# Mutating a helical minibinder against a MaoC-like protein

The surface this binder covers is a short run of helix and loop on a MaoC-like domain-containing protein from Actinomycetes. It offers a nonpolar patch of proline, leucine and alanine, a pair of aspartates, and a loop with accessible backbone.

Target sequence: MTAPKPVRADGLWADDLSIGQTFTSGTYRMEKSEMLDFAEHYDPQPYHLDEDAAVGTFFNGLVASGWHTSAVSMRLSVEAFPVATGIVGAGGEFTWPSATVAGDELHVEMTIKDLRWSKSRPDQAILSVGSRTLNQDGQVRQSGTMNLLAWRRP

Starting binder, 92 residues: FKREISEGVEEILERARRIAEGEGDPEARKALKAFVAFMRKAAARYPADMAEGLLEQVAASMLANGKISREVYEELEEIVEELAEQLRREEQ

Modelled complex:
């Protein structure tokens, strides 16, 4: 079966990947205004909308929606992991060990946990990629695993 | 969505402020002052129904987390209802 048309010049193919290989992004600064805008559109809970509203709630302070942290993490993953076909997701699981706050400078660290070639589609592999999103102080804001499709170089 | 705070809304906010200032427990007073600050912002920022829902969520959370008494919570719920009714009238 022929690999999909590449979307990135000089991108990586499954042949280029090894278990244990790591990828690291640059940084993304979480701006308060962006956190508020995201929450208004997608996750309008008091502790994501206003610092005073957050007082006395579970977080007791303004924090970003976990889904916002996930969106930024995906942006950083696209940057860090330059797959020739683009990242083609087949699922994943994530947790939020701590909440992201305004001013956090986030980056992702990705590790190839597993790579298995398909027996029925010999040019296709399934990757298991561990990922952590950390701020400038090393606090983990998101942790998890993505399952991705990858292809052998045509 | 933004609006100016009316005289009617100011009177409602003042009732909530007096509850906050009358609270003897420092933790409760801190939470109540933050709640009043949020009431003012919500009244200016959101449609009446949304402001009401957000304020009800915060008040309920303060009660559940032991920050305010049930009596204070019930007073706040009455004030939030009045605020929402005032805001709905102003939206006409």
């Amino acid at each position: 079966m022929t690999a999909p048309k590449p979307v990135r010049a000089d991108g990586l193919w499954a042949d280029d990947l090894s278990i244990g290989q790591t990828f690291t992004s640059g940084t993304y600064r979480m701006e308060k205004s962006e956190m508020l805008d995201f929450a208004e559109h997608y996750d309008p809970q008091p502790y994501h909308l206003d610092e005073d509203a957050a007082v006395g709630t579970f977080f007791n302070g303004l924090v970003a929606s976990g889904w916002h942290t996930s969106a930024v993490s995906m942006r950083l993953s696209v940057e860090a992991f330059p797959v020739a076909t683009g990242i083609v997701g087949a699922g994943g699981e994530f947790t939020w060990p701590s909440a992201t706050v305004a001013g956090d400078e986030l980056h992702v660290e990705m590790t190839i946990k597993d790579l298995r070639w398909s027996k029925s589609r010999p040019d296709q592999a399934i990757l298991s990629v561990g990922s952590r999103t950390l701020n400038q102080d090393g606090q983990v804001r998101q942790s998890g695993t993505m399952n991705l499709l990858a292809w052998r170089r045509p | 969505f933004k609006r100016e705070i009316s005289e009617g809304v100011e009177e409602i906010l003042e009732r909530a402020r007096r509850i906050a200032e009358g609270e003897g427990d420092p933790e409760a007073r801190k939470a109540l002052k933050a709640f009043v600050a949020f009431m003012r912002k919500a009244a200016a920022r959101y449609p009446a129904d949304m402001a009401e829902g957000l304020l009800e969520q915060v008040a309920a959370s303060m009660l559940a987390n032991g920050k305010i008494s049930r009596e204070v919570y019930e007073e706040l719920e009455e004030i939030v209802e009045e605020l929402a009714e005032q805001l709905r009238r102003e939206e006409q």

At the start, the binder's second helix lies against target Asp50, Asp52 and Val55, while its third helix runs from target Pro46 and Leu49 to Gly56 and Thr57. All structures and outcomes here are computed predictions, with no binding measured. Each step mutates the working design, meaning the best design so far.

## Step 1: Q57E/M62I

With Q57E/M62I, the modelled interface improves. Both positions are on binder helix 3. Glu57 rests against target Pro46 as the glutamine did, while Ile62 grazes target Val55 as well as Gly56, the only residue the methionine brushed. A branched nonpolar side chain may suit the neighbouring valine, but such small differences hardly explain the gain. Both mutations enter the working design.

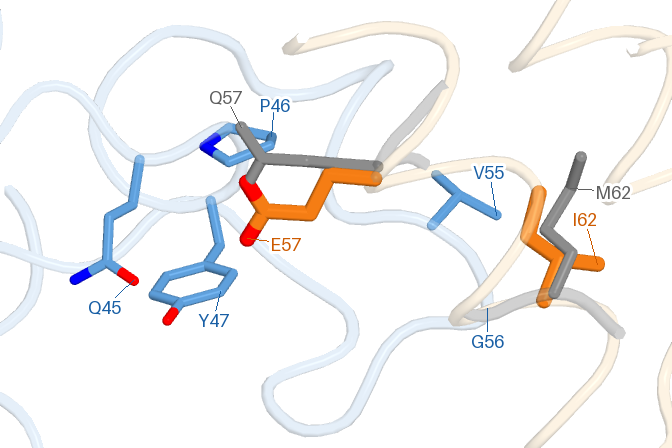
Q57E/M62I near target Pro46, Val55 and Gly56, with old side chains in gray, new ones in orange and target residues in blue. The close-ups each come from a single predicted structure, whose polar contacts are dashed; the text counts only contacts that most of the models share.

## Step 2: I62H/K67Q

Predicted binding is far weaker after I62H/K67Q. In the working design, binder Ile62 skims target Val55 and Gly56, and Lys67, in the loop after helix 3, lies against Gly56. The variant cannot be placed reliably, so its contacts are unknown. A polar histidine may fit poorly beside the valine, though its effect cannot be separated from the glutamine's. Neither is kept.

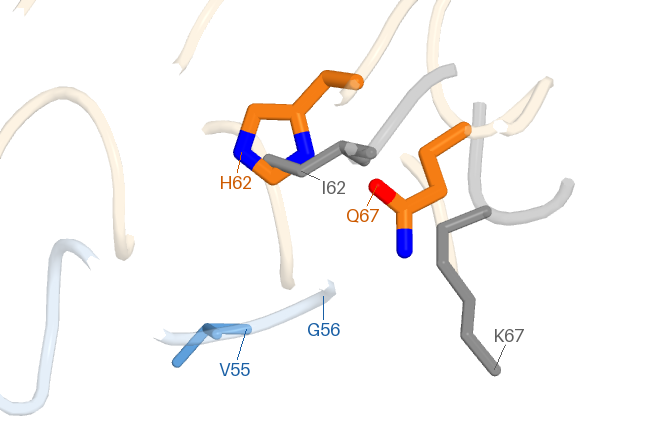
I62H/K67Q beside target Val55 and Gly56.

## Step 3: F38L/Y46Q/S61A

F38L/Y46Q/S61A is predicted to destabilize the complex severely, leaving no dependable binding geometry. Binder Phe38, on helix 2, had covered target Asp50, Asp52 and Ala53. Loop residue Tyr46 had just reached target Leu49, and Ser61 on helix 3 had met target Thr57. Removing two aromatic rings and the serine hydroxyl plausibly leaves the surfaces poorly matched. The working design stands.

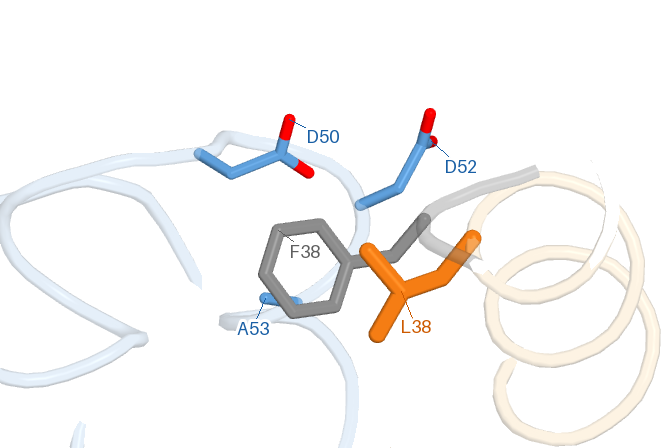
F38L with target Asp50, Asp52 and Ala53.

## Step 4: E57L/S61K

The modelled interface deteriorates sharply with E57L/S61K, and the pair is dropped. Binder Glu57 and Ser61 sit a turn apart on helix 3, touching target Pro46 and Thr57 respectively. Leucine is a reasonable partner for proline in principle, whereas a long, charged lysine may not fit where serine approaches the target loop. Without a trustworthy pose, that crowding remains a guess.

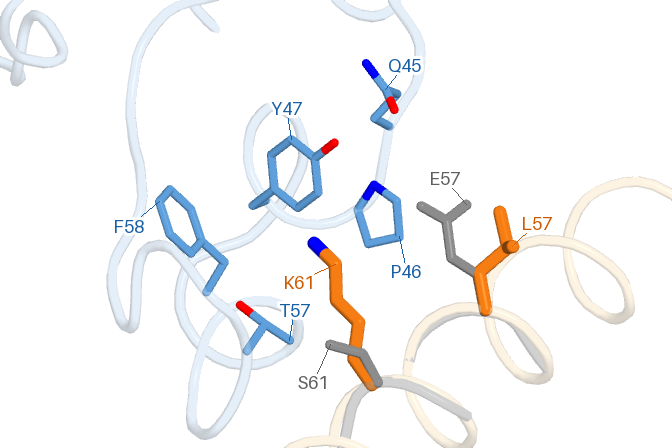
E57L/S61K laid onto the earlier design's pose, near target Pro46, Thr57 and Phe58.

## Step 5: E57Q/V58Y/I62F/K67S

E57Q/V58Y/I62F/K67S greatly reduces predicted binding. Before the change, binder Val58 fits against target Pro46 and Ala53, and Glu57 also touches Pro46. Binder Ile62 and Lys67 lie by target Gly56. Two new aromatic rings on this face of helix 3 could hold it away from the target, but the variant's placement is too uncertain to confirm this. All four mutations are discarded.

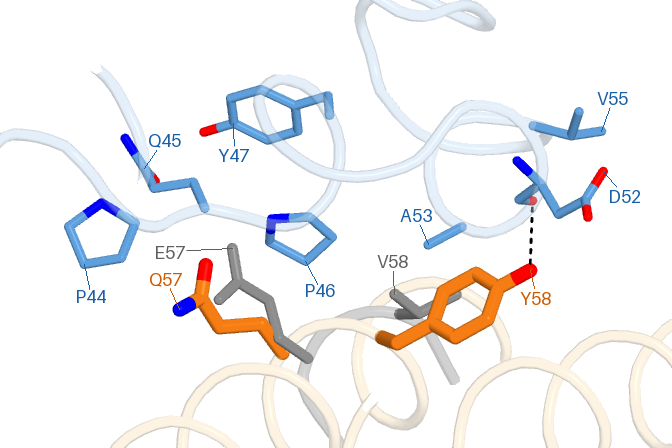
V58Y and E57Q among target residues including Pro46, Asp52 and Ala53.

## Step 6: F38N/Y46L/L54I/E57V

Under F38N/Y46L/L54I/E57V, predicted binding is much weaker, and no clear pose emerges. Asparagine lacks the broad face that binder Phe38 lays over target Asp50, Asp52 and Ala53. On helix 3, Leu54 had contacted target Gln45, Pro46 and Leu49, with Glu57 also on Pro46, and their beta-branched replacements are generally less comfortable in a helix. Binder Tyr46, at the edge of target Leu49, loses its ring too. Any of these could contribute, and none is retained.

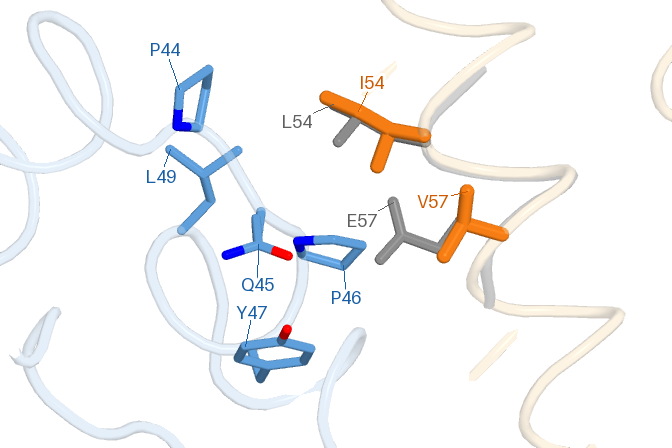
E57V and L54I superimposed on the earlier pose, with target Gln45, Pro46 and Leu49.

## Step 7: L54Y/E57Q/K67T

L54Y/E57Q/K67T is predicted to stabilize the complex. Binder Tyr54 keeps the leucine's contacts with target Pro46 and Leu49 but gives up Gln45. That target glutamine now forms a hydrogen bond with binder Gln57, which still leans on Pro46. In the binder loop, Thr67 stays against target Gly56 and adds a hydrogen bond to its backbone. Binder Phe38 also gains contact with target Pro46.

The likely benefit is that neutral polar groups find partners while the nonpolar patch stays covered, though no single mutation can take the credit. All three are carried forward.

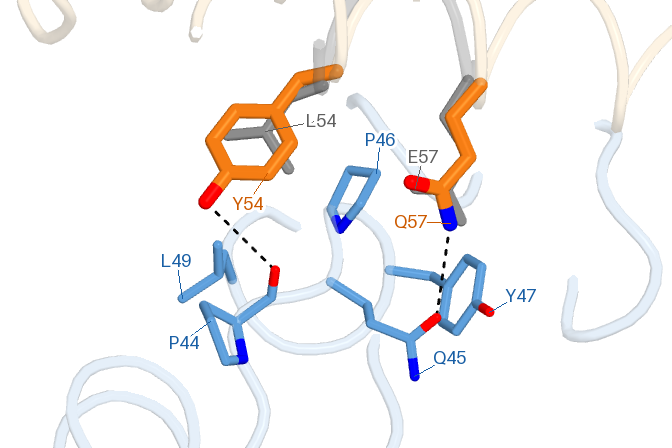
L54Y and E57Q around target Gln45, Pro46 and Leu49.

## Step 8: Y46Q/Y54R/Q57M/I62M

After Y46Q/Y54R/Q57M/I62M, the modelled interface deteriorates badly, and the binder has no settled position. Arginine brings a charge to where binder Tyr54 covered target Pro46 and Leu49, and methionine is a poor substitute for Gln57 in the hydrogen bond to target Gln45. These seem likelier causes than the changes at binder Tyr46 and Ile62, whose contacts were marginal. The step 7 design stays.

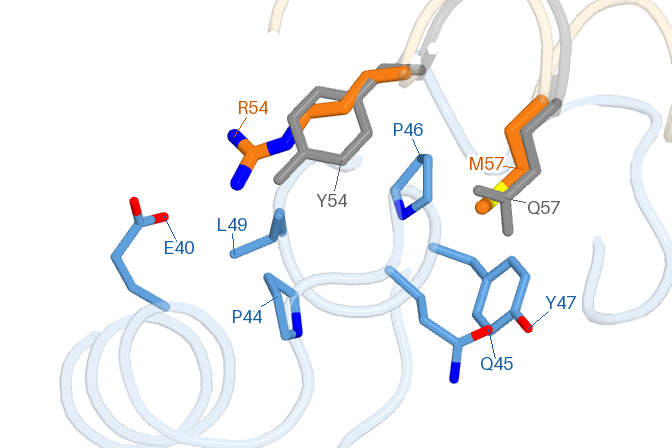
Y54R and Q57M with target residues including Gln45, Pro46 and Leu49.

## Step 9: A31D/F38K/K41E/N65D

Predicted binding is heavily reduced by A31D/F38K/K41E/N65D, so the set is rejected. In the working design, binder Lys41 on helix 2 forms salt bridges with target Asp50 and Asp52, and Phe38 spans both aspartates, Pro46 and Ala53. Binder Ala31 touches target Val55, while Asn65 on helix 3 hydrogen-bonds to the backbone of target Gly56 and Thr57.

There is no reliable model of the new contacts. Repulsion is a reasonable inference, since three carboxylates arrive facing an acidic site, and losing the phenyl ring may add to the cost.

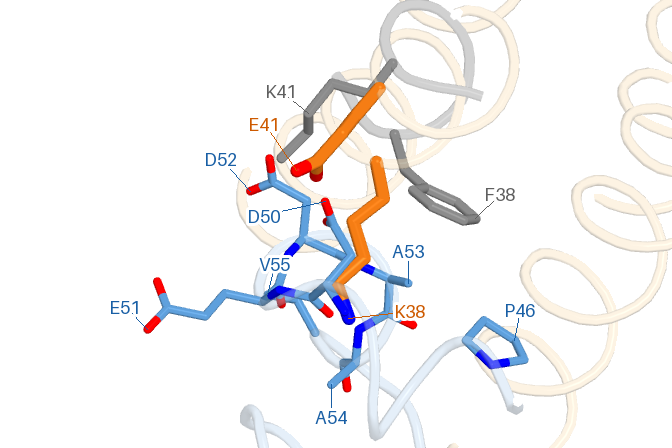
F38K and K41E placed on the earlier pose, near target Asp50, Asp52 and Ala53.

## Step 10: A34S/I62F

A34S/I62F makes predicted binding far weaker and leaves the docking uncertain. Binder Ala34, on helix 2, had tucked its methyl group against target Asp52 and Val55, where a hydroxyl might be costly to bury. Ile62 had only brushed the target loop from Val55 to Thr57. Phenylalanine at that position also features in step 5, which suggests it is too bulky, but it has company both times. Neither mutation is adopted.

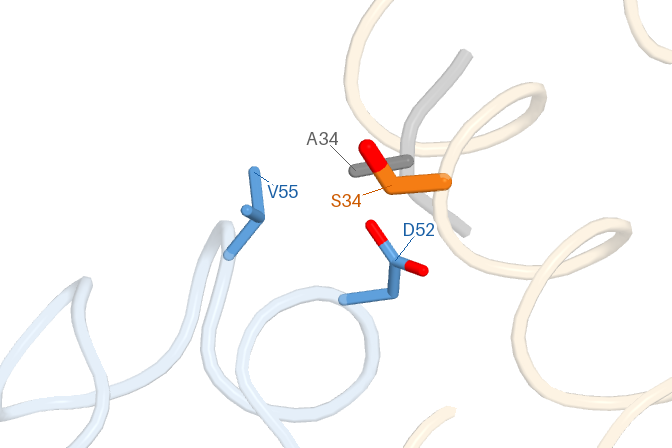
A34S next to target Asp52 and Val55.

## Step 11: A34Q/Q57N

The pair A34Q/Q57N is predicted to destabilize the complex strongly. Glutamine may overfill the space binder Ala34 occupies by target Asp52 and Val55. Asparagine, one carbon shorter than binder Gln57, may fall short of target Gln45 and Pro46. The variant yields no credible arrangement to distinguish these ideas, and the working design is unchanged.

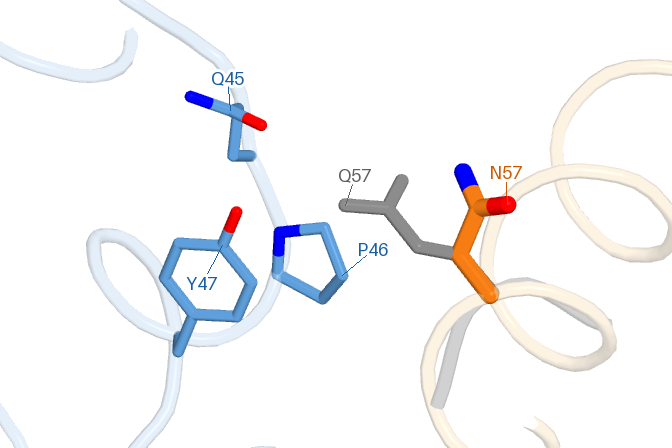
Q57N overlaid on the earlier pose, with target Gln45, Pro46 and Tyr47.

## Step 12: K30R/A37F/V58A/T67I

A large drop in predicted binding follows K30R/A37F/V58A/T67I, which is set aside. On helix 2, binder Lys30 had touched target Val55, and Ala37 had touched target Asp52, a carboxylate with little to gain from a phenyl ring. Isoleucine lacks the hydroxyl that Thr67 can offer the backbone of target Gly56, and alanine trims Val58 where it met target Pro46 and Ala53. With the pose unresolved, the loss cannot be assigned to any one change.

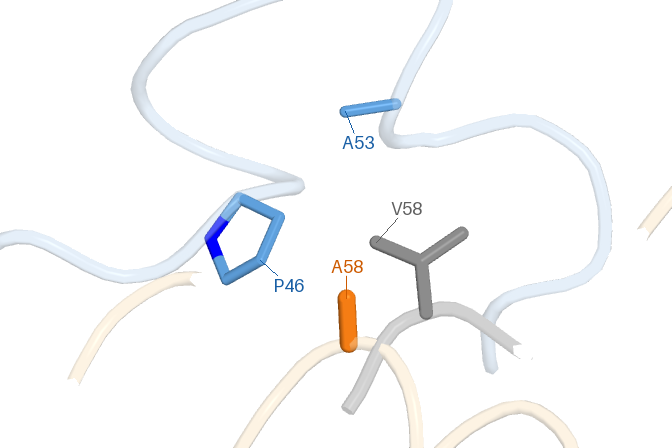
V58A beside target Pro46 and Ala53.

## Step 13: Y54R/Q57T

With Y54R/Q57T, predicted binding is again much weaker, and no firm pose is found. As in step 8, arginine replaces the binder ring lying on target Pro46 and Leu49, and binder position 57 loses the amide that reached target Gln45. Both results fit a nonpolar patch that disfavors charge, although the accompanying changes could matter as much. The working design keeps Tyr54 and Gln57.

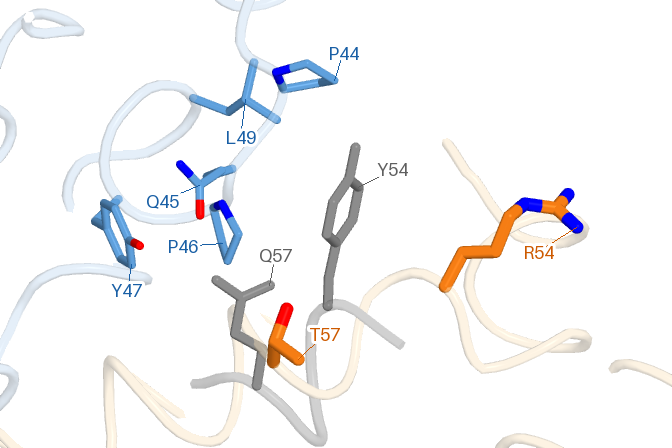
Q57T and Y54R mapped onto the earlier pose, near target Gln45, Pro46 and Leu49.

## Step 14: R45K/V58A

Predicted binding is stronger with R45K/V58A. At the end of binder helix 2, Arg45 had paired with target Asp50, whereas Lys45 forms its salt bridge with target Glu40. Binder Tyr46 gains a hydrogen bond to the same glutamate. Ala58 keeps the valine's contact with target Pro46 but loses Ala53.

Other contacts shift as well. Binder Tyr54 moves from target Pro46 to Pro44, Phe38 also leaves Pro46, and Gln57 loses its hydrogen bond to target Gln45. The new hold on Glu40 may outweigh these losses. Alanine at position 58, part of the discarded set in step 12, is evidently tolerated here. Both mutations join the working design.

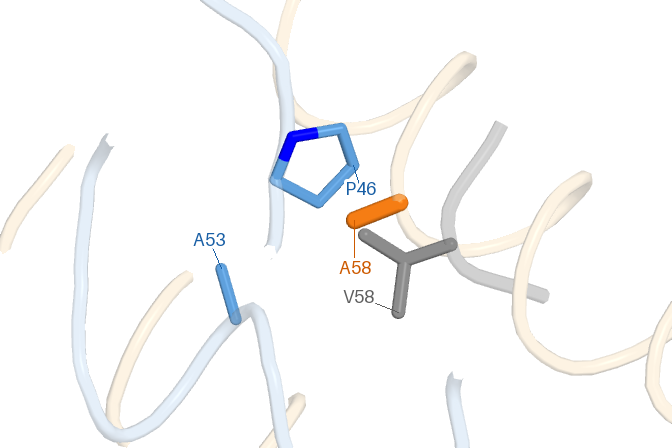
V58A shown with target Pro46 and Ala53.

## Step 15: L13I/I19V/A37R/G53R

The modelled interface improves with L13I/I19V/A37R/G53R. Binder Arg37 preserves the alanine's contact with target Asp52 and adds a salt bridge to it. Binder positions 13 and 19 on helix 1, and 53 on helix 3, have no consistent target contact before or after. The new charge pair is the most direct explanation, although replacing a glycine could also steady helix 3. All four are kept.

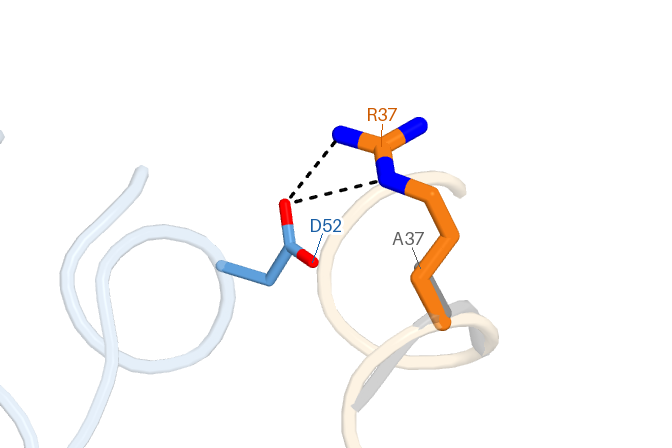
A37R alongside target Asp52.

## Step 16: R15L/E21D

R15L/E21D drastically reduces predicted binding, and the complex can no longer be modelled with confidence. Binder Arg15 and Glu21 lie on helix 1 and make no lasting contact with the target, so the interface contacts do not explain this result. An effect on the binder's own fold is possible. The mutations are dropped.

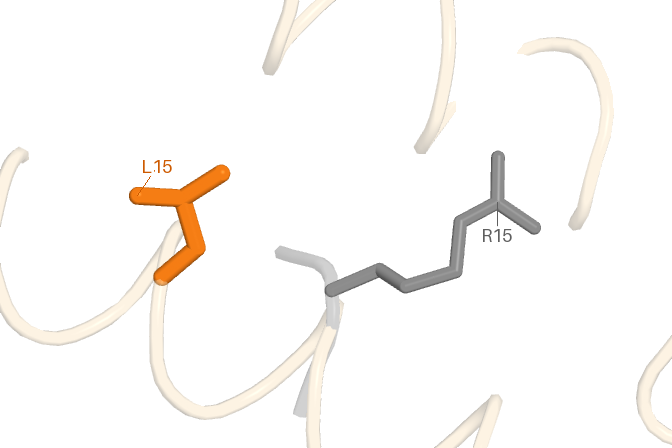
R15L laid onto the earlier pose, with no target residue near enough to draw.

## The resulting design

The best design overall is the one from step 15. It carries L13I/I19V/A37R/R45K/G53R/L54Y/V58A/M62I/K67T, with position 57 back at its original glutamine. Its interface is modelled with confidence, and its predicted binding is far stronger than that of the starting design.

Final sequence: FKREISEGVEEIIERARRVAEGEGDPEARKALKAFVRFMRKAAAKYPADMAERYLEQAAASILANGTISREVYEELEEIVEELAEQLRREEQ

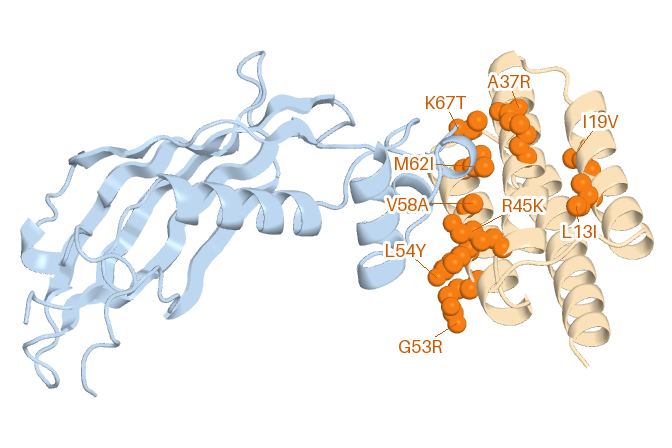
The whole final complex, with the target in pale blue, the binder in pale orange and side chains that differ from the start as orange spheres.

## What this target wants from a binder

The predictions favor positive side chains along helix 2, facing the target's acids: binder Arg37 on Asp52, Lys41 on Asp50 and Asp52, and Lys45 on Glu40, supported by a hydrogen bond from Tyr46. Among these charges, binder Phe38 supplies a broad ring over target Asp50, Asp52 and Ala53, while the small Ala31 and Ala34 sit close against target Val55.

On helix 3, the favored arrangement has an aromatic Tyr54 over target Pro44 and Leu49, with Gln57 against target Pro46. The target's Gly56 and Thr57 loop is met by compact, neutral polar residues: binder Ser61 for close packing, and Asn65 and Thr67 for hydrogen bonds to its backbone.

The predictions disfavor variants that bring acids to the aspartates, remove the Phe38 ring, put arginine at binder position 54, enlarge positions 34, 58 or 61, or place a ring at 62. Even changes on helix 1, away from the interface, can be costly. Because every mutation comes in combination with others, these preferences for individual positions remain inferences.